Target, a Cyanovirin-N domain-containing protein from Rhizoctonia solani: MPDLRSFDTCQNMRIKQYNWLVATTTTHSGQEAESEIDLNEFIGMGGVKAYWGGRNLSLFSTHLRMDGTVLQFTMVKMSGPKYDPIIEYEDGSINLKEHIWVDHEGKLVYVS

Starting design, a minibinder of 79 residues: QLAGPGENPWLLLQVNVRDPKTGEIVERHYDVYVEGLSPADRERVARRILETRTKLRTEAEARRFLRELQRLVERLRRQ

Predicted starting complex, target first:
Amino acid sequence: MPDLRSFDTCQNMRIKQYNWLVATTTTHSGQEAESEIDLNEFIGMGGVKAYWGGRNLSLFSTHLRMDGTVLQFTMVKMSGPKYDPIIEYEDGSINLKEHIWVDHEGKLVYVS
Amino acid sequence: QLAGPGENPWLLLQVNVRDPKTGEIVERHYDVYVEGLSPADRERVARRILETRTKLRTEAEARRFLRELQRLVERLRRQ
């Protein structure tokens, strides 16, 4: 099993195109690399919070952004009738270092 | 069936498009009602949004795509 390095070794963490985490990483030899990973593949939103192992977080929230290793976002919660929904906004966060790591080649990986 | 707990019956079509009044790029979101679809069919609609939203440049394009999504949802409901 390859040795994985913590996500908090990365720099310039940011979100591109709604749902892509992009970061500057380091390979095992110390070279800088840039890597991207699609957060919609492993983060969903249920009830009032994001959760690991779900999908498609960016289809239920807006303004995905990074503060260090923490993903921040605004949940868009809709209820009520189909043609007159009640819309509620609530900020949320999830620390990506819980499950995002850097592999030997400097690639971001999700580990469940 | 829902893949995870507490998912609501709407998907968000969030897009950055040109505001026709100001000319500035603004965030818009539109709601896609997916109640009644199987989890697999919801995922198909979700994938269509994810594949397309970065290609939409204007509000007119986004609203046309919204109509296409609504037709897809209705088609999937009838299967």
């Amino acid at each position: 099993m390859p040795d994985l390095r913590s996500f908090d070794t990365c720099q310039n963490m940011r979100i591109k195109q709604y749902n892509w985490l992009v970061a500057t990483t380091t390979t095992h030899s110390g070279q800088e690399a840039e890597s991207e990973i699609d957060l919609n593949e492993f983060i969903g939103m249920g009830g009032v919070k994001a959760y690991w192992g779900g999908r498609n977080l960016s289809l239920f929230s807006t303004h995905l952004r990074m503060d260090g290793t923490v993903l921040q976002f605004t949940m868009v919660k809709m209820s009520g009738p189909k043609y007159d929904p009640i819309i509620e906004y609530e900020d949320g966060s999830i620390n990506l270092k819980e499950h995002i790591w850097v592999d030997h080649e400097g690639k971001l990986v999700y580990v469940s | 069936q829902l893949a995870g707990p507490g998912e609501n019956p709407w998907l968000l079509l969030q897009v950055n498009v040109r505001d026709p009044k100001t000319g500035e790029i603004v965030e818009r979101h539109y709601d896609v009602y997916v109640e009644g679809l199987s989890p697999a069919d919801r995922e198909r609609v979700a994938r269509r949004i994810l594949e397309t939203r970065t290609k939409l440049r204007t509000e007119a394009e986004a609203r046309r795509f919204l109509r296409e999504l609504q037709r897809l949802v209705e088609r999937l409901r009838r299967q």

The site lay around target Leu59, whose backbone hydrogen-bonded to that of Leu12 in the binder's first strand. That strand reached from target Met78 and Pro85 to Tyr18 and Thr62, while the binder's first helix ran past target Arg55, Leu59 and Gln17. Every structure and outcome here was computed, and no binding was measured.

The first variant was Thr54Pro, at a first-helix threonine that rested against target Gln17 and Tyr18. It ranked about level with the start, which remained the running best. Proline only grazed Gln17, suggesting that the threonine's contacts mattered little in this design.

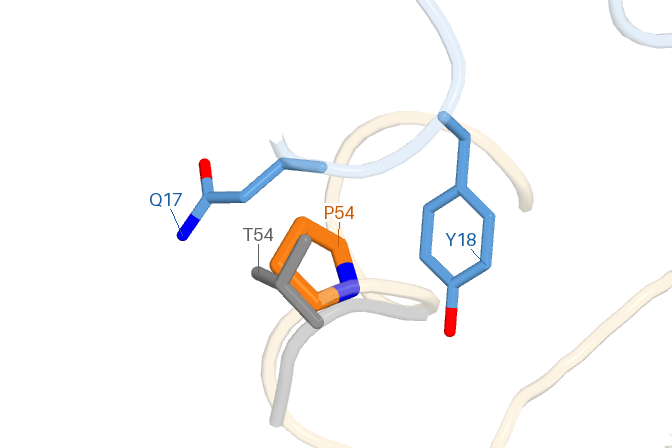
Thr54Pro by target Gln17 and Tyr18, with the old side chain gray, the new one orange and target residues blue. Throughout, dashed lines are the polar contacts of just the one model drawn; the text follows the consensus of the predictions, so the two can differ.

Asn16Lys + Tyr33Trp changed a first-strand residue touching target Tyr18 and a second-strand residue touching target Lys82. The ranking was essentially unchanged, and neither edit was kept. Lysine preserved the backbone hydrogen bond to Tyr18. Tryptophan added target Pro85 while binder Trp10 lost it, so contacts may simply have been redistributed.

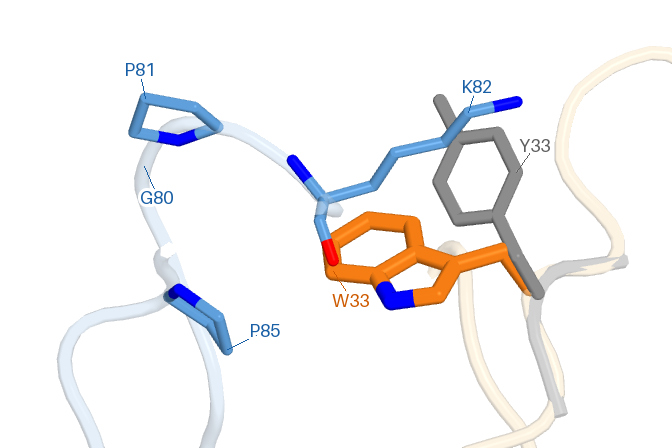
Tyr33Trp beside target Lys82 and Pro85.

Ile49Tyr + Arg53Ala altered the first helix, where Ile49 touched target Leu59, and Arg53 lay against target Tyr18 and hydrogen-bonded to Asn19 and Ser58. The calculation strongly disfavored the pair. Tyrosine still reached Leu59, but alanine lost the hydrogen bonds, and binder Leu12 and Leu50 lost their packing against Leu59. Either the shortening at 53 or crowding at 49 could have been responsible.

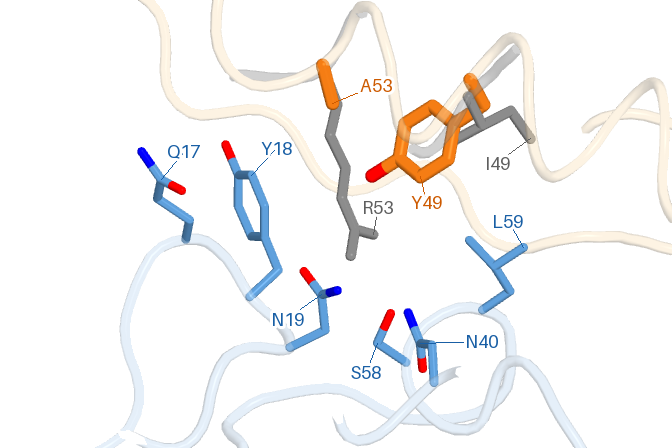
Ile49Tyr + Arg53Ala with target Tyr18, Asn19, Ser58 and Leu59.

In Ala46Tyr + Ile49Phe, the same isoleucine changed along with a helix alanine that brushed target Asn56 and Leu59. This variant ranked far lower than the start. Both rings met Leu59, while binder Leu12 lost its packing there, suggesting that bulk on the helix displaced the strand.

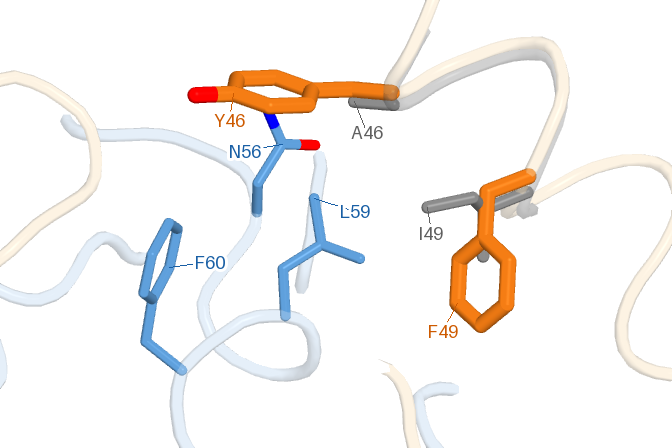
Ala46Tyr + Ile49Phe near target Asn56, Leu59 and Phe60.

Trp10Phe reduced the first-strand ring that covered target Met78, Ser79 and Pro85. Predicted binding stayed about the same, and the start was retained. Phenylalanine kept Met78 and Pro85, so a smaller ring appeared sufficient for these nonpolar side chains.

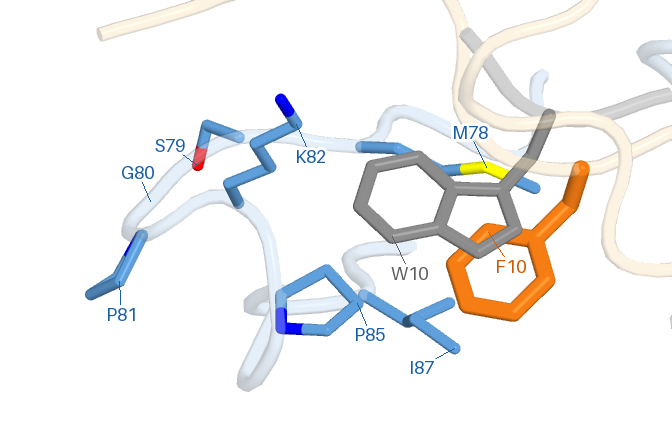
Trp10Phe against target Met78, Ser79 and Pro85.

Arg47Trp replaced a first-helix residue with no consistent target contact. It was predicted to weaken binding. Tryptophan found no stable partner either, while binder Glu43 lost its hydrogen bond to target Asn56 and binder Thr54 came away from target Gln17. The effect was presumably indirect.

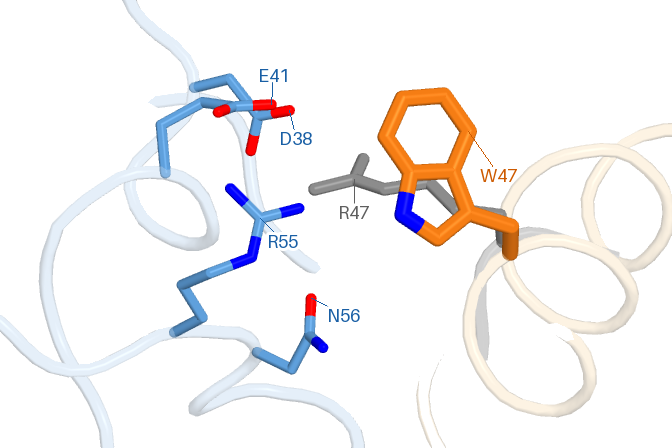
Arg47Trp with target Asp38, Glu41, Arg55 and Asn56.

Trp10Phe + Arg53Tyr revisited the ring on target Met78 and the arginine on target Tyr18, Asn19 and Ser58. It ranked higher and became the running best. Binder Phe10 contacted target Val76 and Met78. Binder Tyr53 lay against target Gln17 and Tyr18, hydrogen-bonding to Asn19 and the Gln17 backbone. Binder Gln14 also gained hydrogen bonds to the target backbone at Ser58 and Ser61, though some contacts elsewhere were lost. Since Trp10Phe alone had been neutral, the likelier contributor was tyrosine, which offers both a flat packing surface and a hydroxyl.

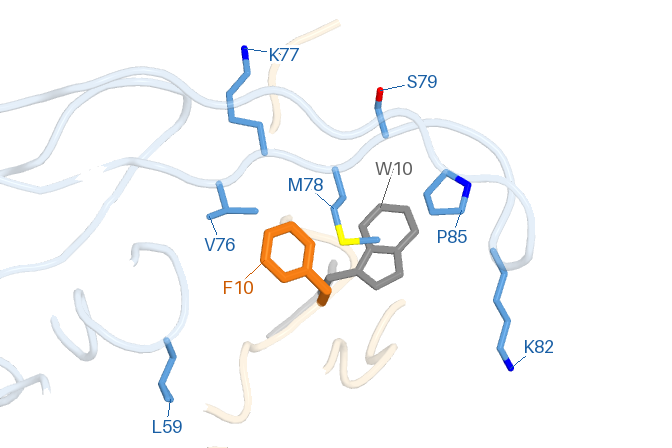
Trp10Phe among target Val76, Met78 and Pro85.

On that design, Phe10Tyr + Leu50Val changed the ring touching target Val76 and Met78 and a helix leucine touching target Leu59. The calculation favored the pair, and both edits were carried forward. Binder Tyr10 covered target Met78, Ser79 and Pro85 and hydrogen-bonded to the Pro81 backbone, while valine kept Leu59. Binder Gln14 and Glu27 gained hydrogen bonds to target Thr62. The added hydroxyl plausibly helped, but neither edit was tried alone.

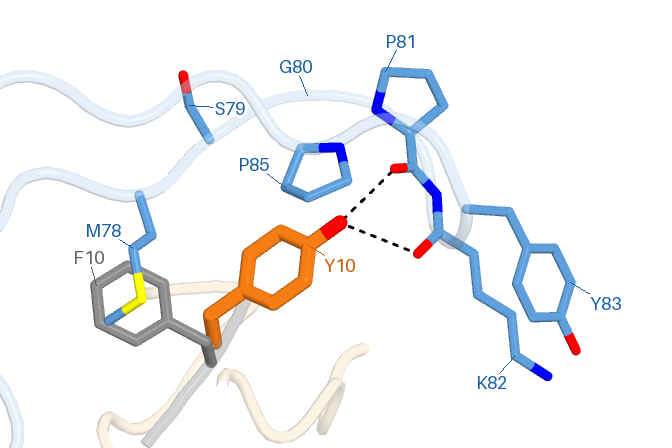
Phe10Tyr beside target Met78, Ser79, Pro81 and Pro85.

Gln14Arg replaced the first-strand glutamine that sat against target Tyr18 and Thr62, hydrogen-bonding to Thr62 and the backbone of Ser58 and Ser61. It ranked far below the running best. The binder could not be placed reliably, so no new contacts could be read. A long, charged side chain probably did not fit where the neutral amide had.

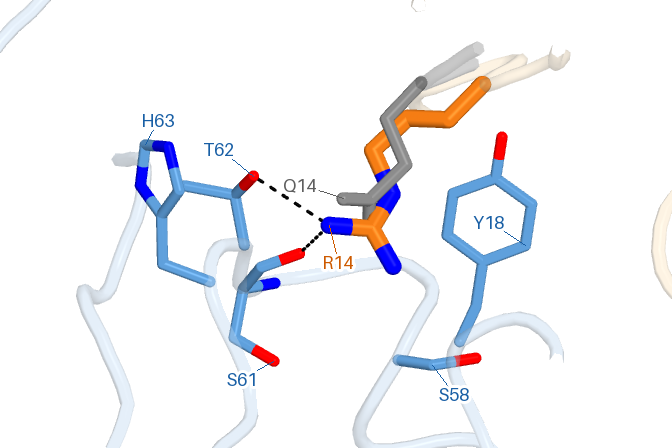
Gln14Arg with target Tyr18, Ser58, Ser61 and Thr62.

Asp31Asn changed a second-strand aspartate lying against target Met78. It was predicted to strengthen binding and gave the new running best. Asparagine only skimmed target Met78 and Ile87, so added contact did not explain the gain. Removing a charge beside nonpolar side chains may have lowered the cost of shedding water.

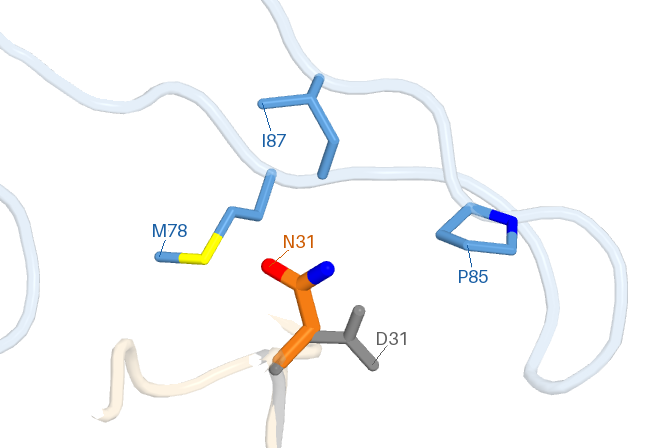
Asp31Asn near target Met78, Pro85 and Ile87.

Ala3Pro + Ala46Leu changed a loop alanine in faint contact with target Gly47 and the helix alanine near target Asn56 and Leu59. The pair was heavily disfavored by the calculation, and no dependable arrangement of the complex emerged. Crowding at 46 would fit the earlier tyrosine result, though proline might also have distorted the loop.

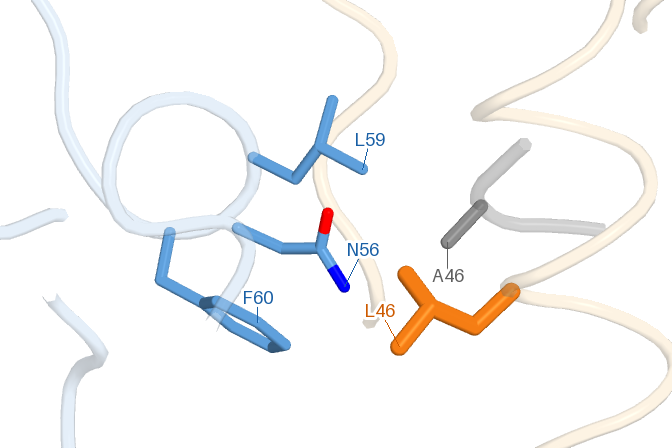
Ala46Leu by target Asn56, Leu59 and Phe60.

Ala3Ile + Thr54Leu enlarged the alanine near target Gly47 and the threonine on target Gln17 and Tyr18. It ranked much lower. Isoleucine lightly touched target Met45 through Gly47, leucine kept only Gln17, and binder Glu27 lost its hydrogen bonds to target Thr62 and His63. Either edit may have shifted the binder on the site.

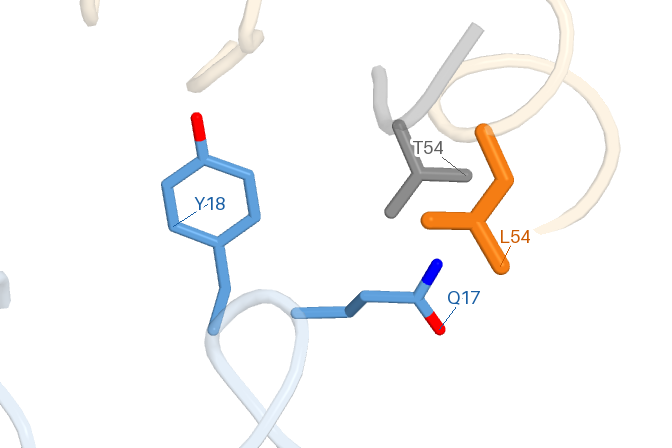
Thr54Leu against target Gln17 and Tyr18.

Pro5Ser + Thr54Pro changed a loop proline that grazed target Tyr51, together with the threonine on target Gln17 and Tyr18. It was predicted to weaken binding greatly. Serine held no lasting contact, the new proline scarcely reached Gln17, and binder Glu74 lost its salt bridge to target Lys82. The earlier neutral result for Thr54Pro cast suspicion on a loosened loop, although the surrounding design had since changed.

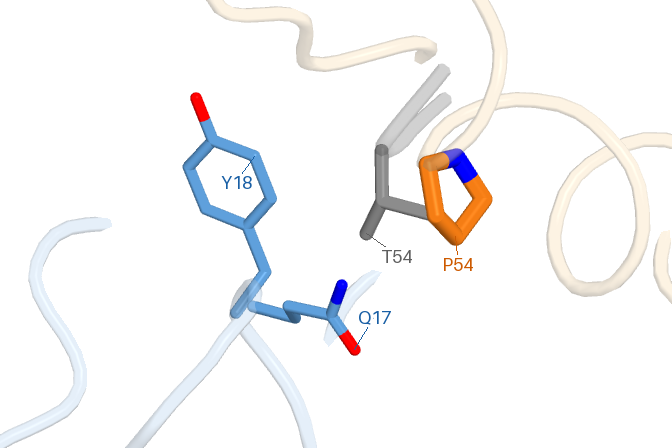
Thr54Pro beside target Gln17 and Tyr18.

Tyr10Ala + Tyr33Met replaced the ring contacting target Met78, Ser79, Pro81 and Pro85 and the ring on target Lys82. The variant ranked far lower. Alanine retained only Met78, and methionine had no consistent partner. Lost aromatic cover over this stretch was the likely cause, with each edit's share unknown.

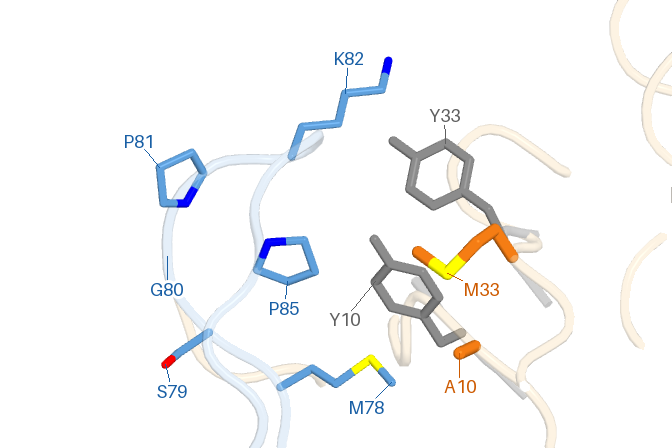
Tyr10Ala + Tyr33Met with target Met78, Pro81, Lys82 and Pro85.

Glu27Lys + Glu43Pro changed a second-strand glutamate hydrogen-bonded to target Thr62 and His63, and a helix glutamate that formed a salt bridge with target Arg55 and a hydrogen bond with Asn56. The calculation strongly disfavored it and gave no trustworthy placement. Charge reversal, loss of the salt bridge and proline's disruption of the helix were all plausible causes.

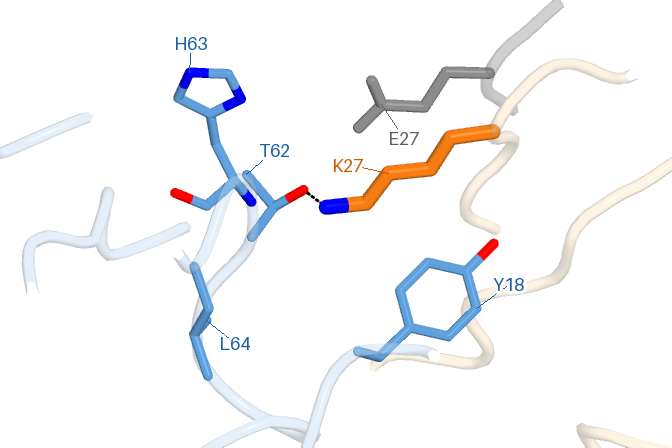
Glu27Lys near target Tyr18, Thr62 and His63.

Arg47Ser + Ile49Ala shortened a helix arginine, by then close to the like charge of target Arg55, and the isoleucine on target Leu59. It ranked lower than the running best. Serine just brushed Arg55, and alanine still touched Leu59. Any relief of repulsion was perhaps outweighed by reduced nonpolar surface or by an indirect role of the arginine.

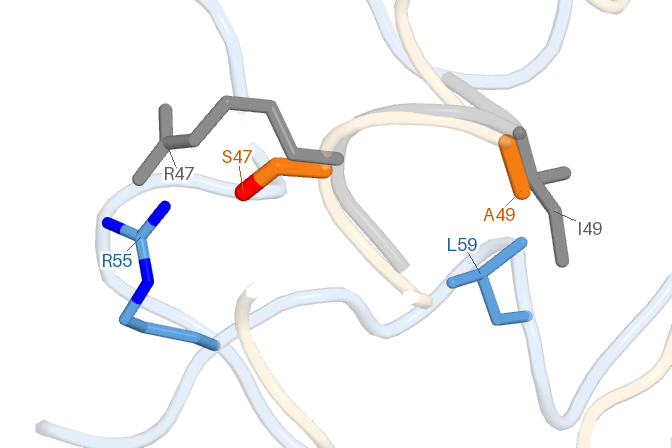
Arg47Ser + Ile49Ala with target Arg55 and Leu59.

The best design overall came from the Asp31Asn variant and carried Trp10Tyr + Asp31Asn + Leu50Val + Arg53Tyr relative to the start. It ranked far higher than the start, and its interface was predicted with confidence.

Final sequence: QLAGPGENPYLLLQVNVRDPKTGEIVERHYNVYVEGLSPADRERVARRIVETYTKLRTEAEARRFLRELQRLVERLRRQ

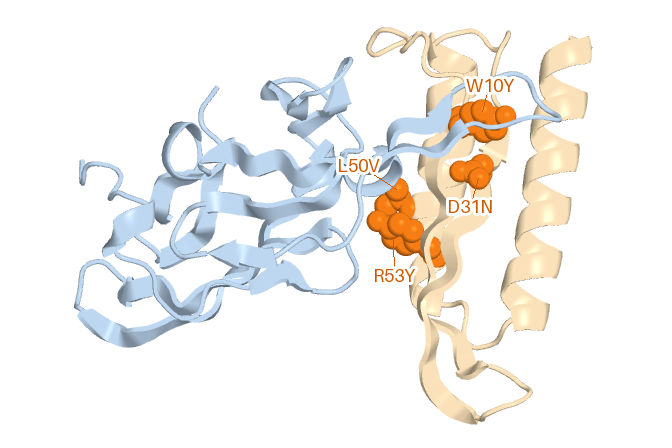
The whole final complex, with the target pale blue, the binder pale orange and side chains that differ from the start as orange spheres.

The predictions favored a binder strand paired with target Leu59 through Leu12, with aliphatic side chains at binder positions 49 and 50 against the same leucine. At binder position 10 they favored an aromatic ring over target Met78, with tyrosine also reaching the Pro81 backbone, and at nearby 31 a neutral amide over an acid. Toward target Tyr18, the favored design had tyrosine at 53 and glutamine at 14, the latter hydrogen-bonded to the target backbone. Binder Glu27 and Glu43 supplied polar partners for target His63 and Arg55, respectively, and binder Tyr33 covered target Lys82.

The predictions disfavored arginine at binder position 14 and tryptophan at 47. Paired edits gave less certain warnings against bulk at 46, rings at 49, alanine at 10 or 53, changes to the loop at 3 and 5, and replacing the glutamates at 27 and 43.